Researcher: The target is 7,8-dihydroneopterin aldolase from Muribaculaceae: MKLTVSVDRMRLFARHGVSGQERRTGNLFEVSLTVSCPGAIEGAEADDLAHTVSYADLTELIRSEMSVPSQLIEHVAWRIARRVVADFPAVDAGSVTVSKLTPPCGAEMAAASVTLRWP

The starting nanobody, numbered sequentially, is: QVQLQESGGGLVQAGGSLRLSCAASGNISGIILEGWYRQAPGKERELVASISSSGRIYYADSVKGRFTISRDNAKNTVYLQMNSLKPEDTAVYYCAAADLNGEIVRLTDPAFYDYWGQGTQVTVSS

Modeller: All structures and binding changes here are computed, not measured.

Researcher: In CDR3, binder L107 rests on target A86 and D87, with a backbone hydrogen bond to A86. Should L to R at position 107 keep, gain or lose binding?

Modeller: It is predicted to gain, and becomes the template. Arginine lies against target V85 and P89 and hydrogen-bonds to V85's backbone. The pose shifts, bringing binder I32 and L33 onto target A86 and breaking binder E34's salt bridge, so the benefit may not be local.

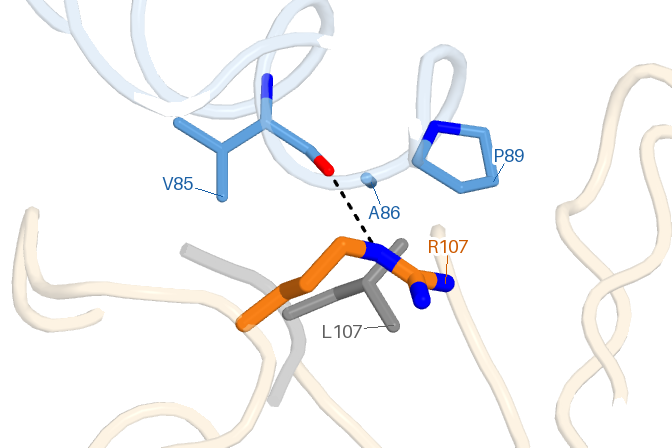
L to R at position 107 (old side chain gray, new orange), with target V85, A86 and P89 in blue. Here and below, any dashes link polar atoms that lie close in one sampled model; the text goes by what most predictions agree on, which may be fewer bonds.

Researcher: Binder S53 and S54 hydrogen-bond to target R83 and D87 respectively; binder F112 covers target R82, V85 and A86. Does combining S to E at 53, S to T at 54 and F to Y at 112 sacrifice binding strength?

Modeller: Yes, predicted strength falls sharply. No reliable pose emerges, so contacts cannot explain why.

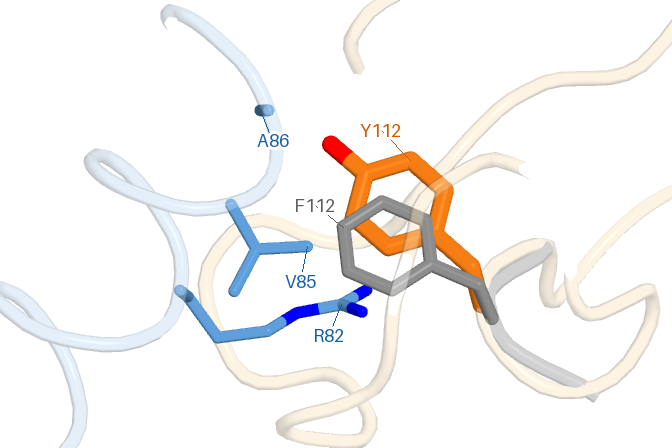
F to Y at 112, overlaid on the template's pose, with target R82, V85 and A86.

Researcher: Binder R56 salt-bridges target D57 and touches D87 and F88. How would R to Y at 56, R to Q at 107 and F to Q at 112 affect complex formation?

Modeller: It is predicted to be about unchanged, so the template stays. Tyrosine hydrogen-bonds to target D57, binder Q107 to target A86's backbone, and binder Q112 touches only target R82. Opposing effects could be cancelling.

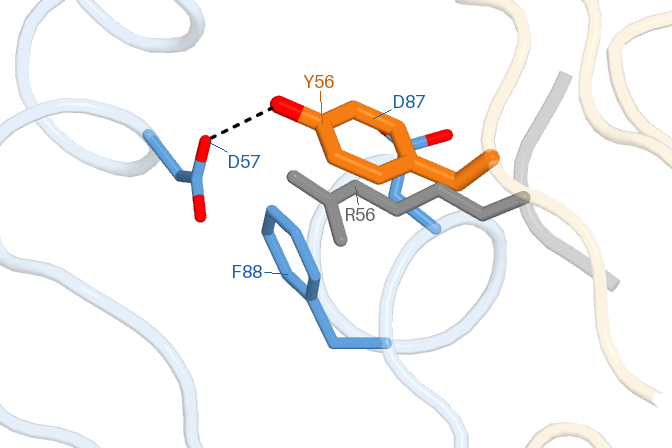
R to Y at 56, with target D57, D87 and F88.

Researcher: Take R to Q at 107 alone, where arginine meets target V85 and P89. Tighter, looser or the same?

Modeller: Much tighter in the model, making this the template. Glutamine stays against target P89 and hydrogen-bonds to the backbones of both V85 and A86. Its shorter, neutral side chain probably fits this helix end better.

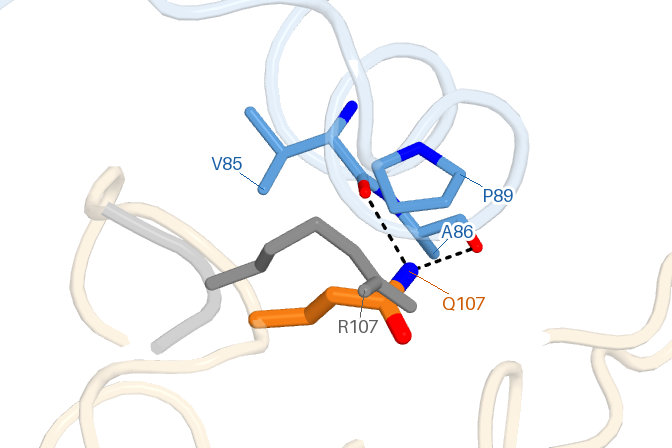
R to Q at 107, with target V85, A86 and P89.

Researcher: In CDR1, binder L33 touches target A86. Is L to F at 33 expected to keep binding?

Modeller: It is expected to lose a great deal. The ring reaches target A86 and D87, but binder I32, S54 and Y58 each lose a contact, suggesting that its bulk displaces neighbours.

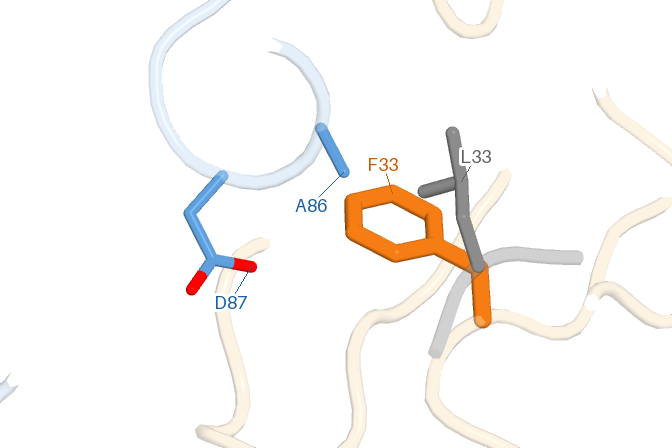
L to F at 33, with target A86 and D87.

Researcher: Does R to Y at 56 alone, removing the salt bridge to target D57, sacrifice strength?

Modeller: No, predicted strength is roughly preserved, though the template keeps arginine. Tyrosine hydrogen-bonds to target D57 and still touches D87 and F88, so the charge seems dispensable. This implies that F to Q at 112 cancels the benefit of binder Q107 in the earlier combination.

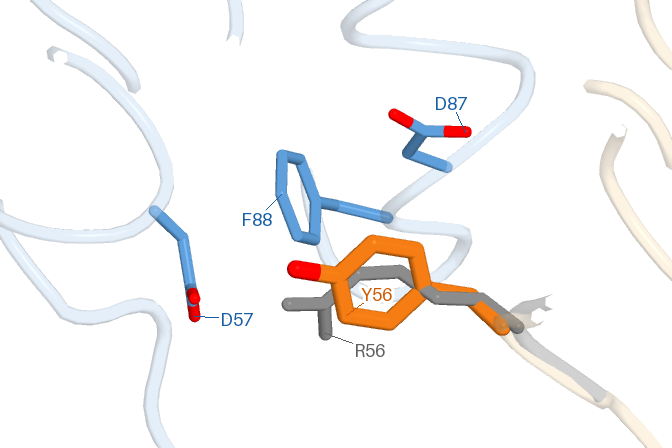
R to Y at 56, with target D57, D87 and F88.

Researcher: Binder I104 nestles among target W78, A81, R82 and W118. Predict how I to T at 104 affects complex formation.

Modeller: It is predicted to be disfavoured. Threonine retains only target A81 and W118, and is probably too small and polar to cover this largely hydrophobic patch.

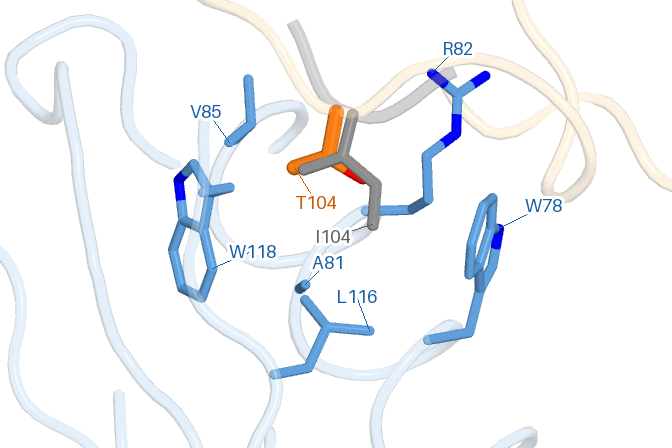
I to T at 104, with target W78, A81, R82 and W118.

Researcher: Binder R106 hydrogen-bonds to target P89's backbone and lies against D92. What is the verdict on R to E at 106?

Modeller: Looser, by prediction. Glutamate loses both contacts and only grazes target V85. It cannot donate that hydrogen bond, and target D92 may repel it.

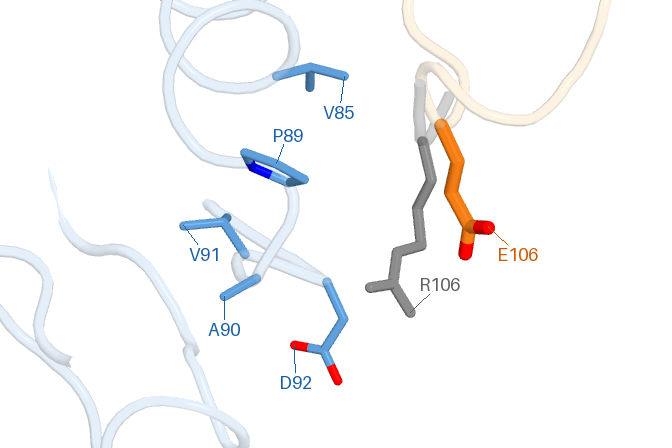
R to E at 106, with target V85, P89 and D92.

Researcher: Binder G102 makes a backbone hydrogen bond to target W78. Should G to S at 102 keep, gain or lose binding?

Modeller: A large loss is predicted. Serine bonds to target R82 instead, while binder I32 and L100 leave target R83. Even a small side chain may disturb a loop shape that glycine permits.

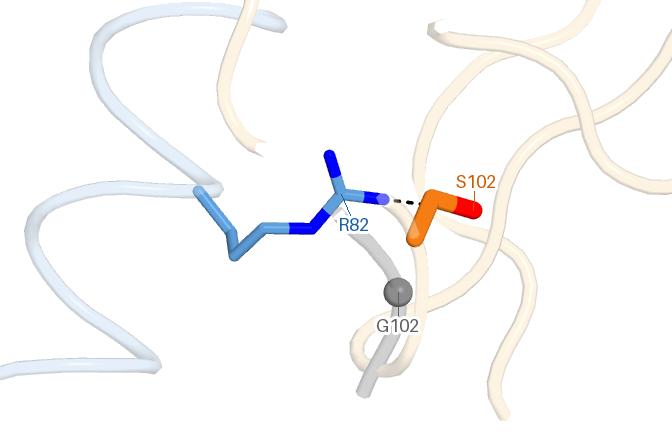
G to S at 102, with target R82.

Researcher: Binder N101 only brushes target H75, W78 and R82, while binder I104 and F112 both press on target R82. Does N to I at 101, with I to M at 104 and F to V at 112, sacrifice strength?

Modeller: Yes, modelled strength drops. Isoleucine scarcely meets target W78, methionine keeps the hydrophobic patch and adds target V85, and valine makes no lasting contact. Losing the ring is a plausible cause, but is not isolated.

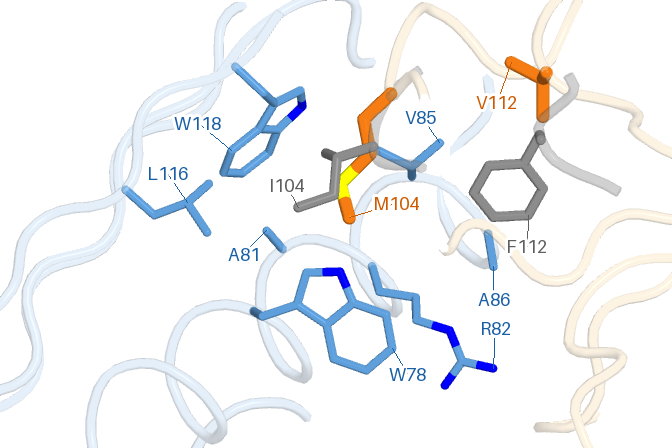
I to M at 104 and F to V at 112, with target W78, R82, V85 and W118.

Researcher: Return to binder G102, bonded to target W78. What does G to E at 102 do to complex formation?

Modeller: It is predicted to be strongly disfavoured. The backbone bond disappears, and glutamate merely skims target W78 and R82. With no salt bridge formed, little seems to offset losing glycine.

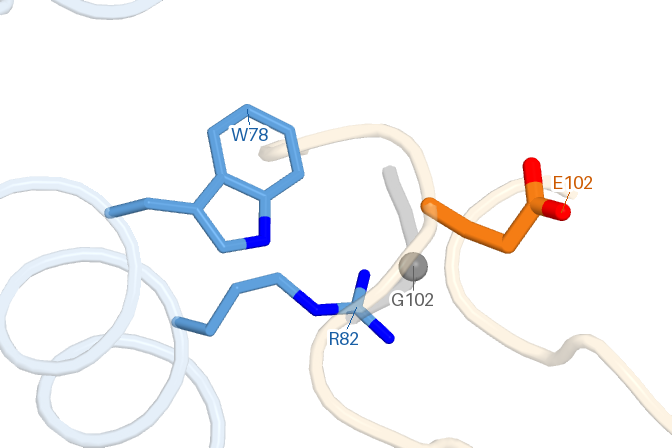
G to E at 102, with target W78 and R82.

Researcher: Around target R82 again, give a verdict on N to A at 101, I to L at 104 and F to R at 112.

Modeller: Far looser, as computed. Alanine touches target W78, leucine trades W78 for V85, and arginine hardly reaches R82 or V85. A positive charge may suit target R82 poorly, though any of these replacements could contribute.

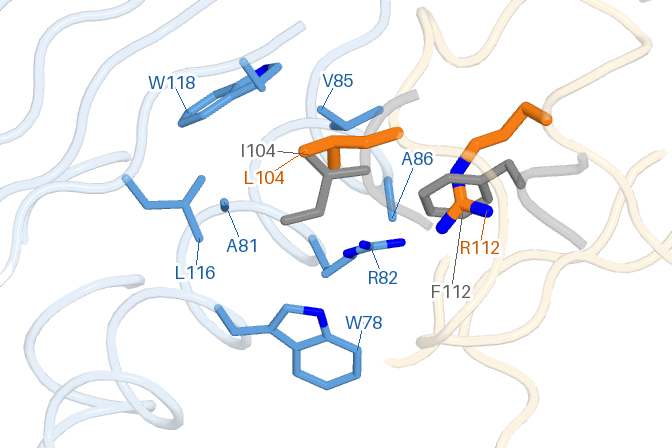
I to L at 104 and F to R at 112, with target W78, R82, V85 and W118.

Researcher: Binder R56 pairs with target D57, and binder I104 and F112 lie along the helix carrying target R82. Would R to T at 56, I to M at 104 and F to D at 112 keep binding?

Modeller: A large loss is expected, with no dependable pose to interpret. Putting a carboxylate where the ring covers target V85 and A86 could be costly, but that is conjecture.

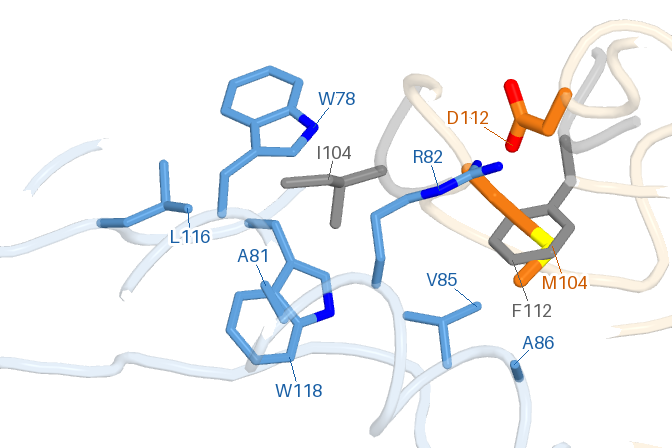
I to M at 104 and F to D at 112, overlaid on the template's pose, with target W78, R82, V85 and A86.

Researcher: Binder D99 has a backbone hydrogen bond to target R82. Does D to Q at 99 sacrifice strength?

Modeller: No, predicted strength is about the same, and the template stays. The bond survives, and binder L100 adds another to target R82. The backbone apparently matters more here than the charge.

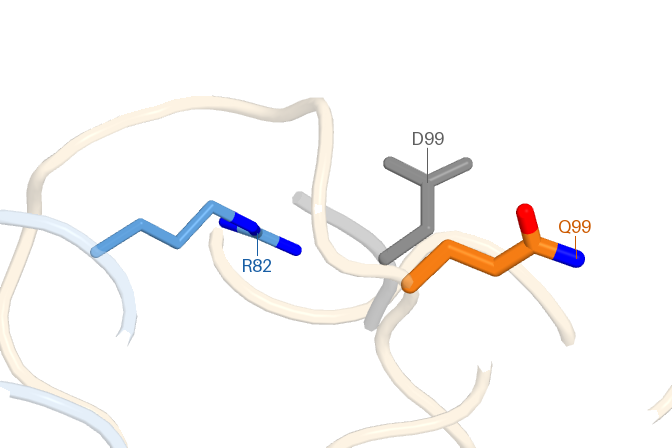
D to Q at 99, with target R82.

Researcher: Predict complex formation for G to Y at 102, replacing the glycine bonded to target W78.

Modeller: The model strongly disfavours it. Tyrosine leans on target W78, but the backbone bond goes, and binder L100 and I104 lose packing. Small, acidic and aromatic replacements all fare badly, suggesting that this loop needs glycine's compactness or flexibility.

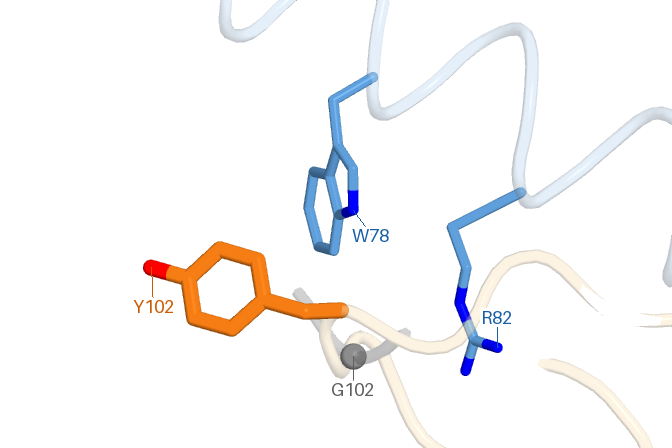
G to Y at 102, with target W78 and R82.

Researcher: In CDR2, binder S54 hydrogen-bonds to target D87. Is S to H at 54 tighter, looser or the same?

Modeller: About the same by prediction, so serine stays. Histidine touches and hydrogen-bonds to both target R83 and D87. The added contacts bring no clear gain, perhaps because these polar groups must give up water to make them.

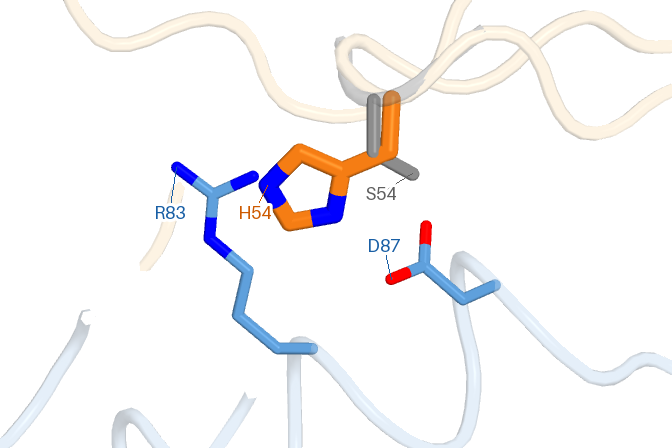
S to H at 54, with target R83 and D87.

Researcher: Binder I104 occupies the hydrophobic patch, binder V105 grazes target V85, and binder D114 salt-bridges target R82. Should I to E at 104, V to W at 105 and D to A at 114 keep, gain or lose binding?

Modeller: The variant is predicted to gain, and becomes the template. Tryptophan spans target W78, A81, R82, V85, W118 and P119, glutamate makes a backbone hydrogen bond to R82, and alanine gives up the salt bridge. The broad ring plausibly takes over the patch from position 104, though no variant separates these replacements.

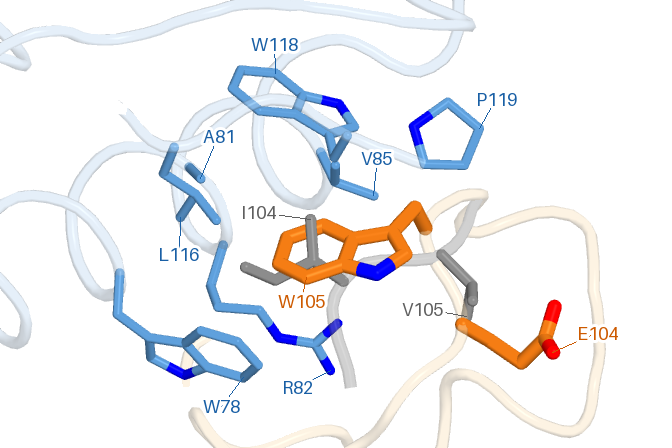
V to W at 105 and I to E at 104, with target W78, A81, R82, V85, W118 and P119.

Researcher: Which design is best overall?

Modeller: This latest template, carrying binder E104, W105, Q107 and A114. Its interface is confidently modelled, and its predicted binding is far better than the starting design's: QVQLQESGGGLVQAGGSLRLSCAASGNISGIILEGWYRQAPGKERELVASISSSGRIYYADSVKGRFTISRDNAKNTVYLQMNSLKPEDTAVYYCAAADLNGEEWRQTDPAFYAYWGQGTQVTVSS

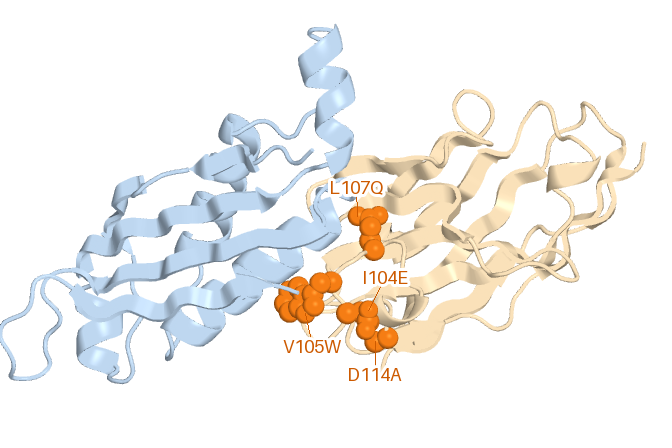
The final complex, with the target pale blue, the binder pale orange and side chains that differ from the start as orange spheres.

Researcher: What does this target want from a binder?

Modeller: The predictions favour a large hydrophobic side chain against target W78, A81 and W118, supplied by binder I104 or, in the best design, W105. They favour glutamine at binder position 107 for bonding to the backbone of target V85 and A86, arginine at 106 beside target D92, and probably phenylalanine at 112 over target R82 and V85. CDR3 backbone groups also hydrogen-bond to target R82.

CDR2 is more tolerant where it faces target D57 and D87: serine or histidine serves at binder position 54, and arginine or tyrosine at 56, all able to donate hydrogen bonds. On the binder, the predictions argue against replacing G102, enlarging L33 to phenylalanine, making 106 acidic, or withdrawing hydrophobic cover at 104 without a neighbour to supply it.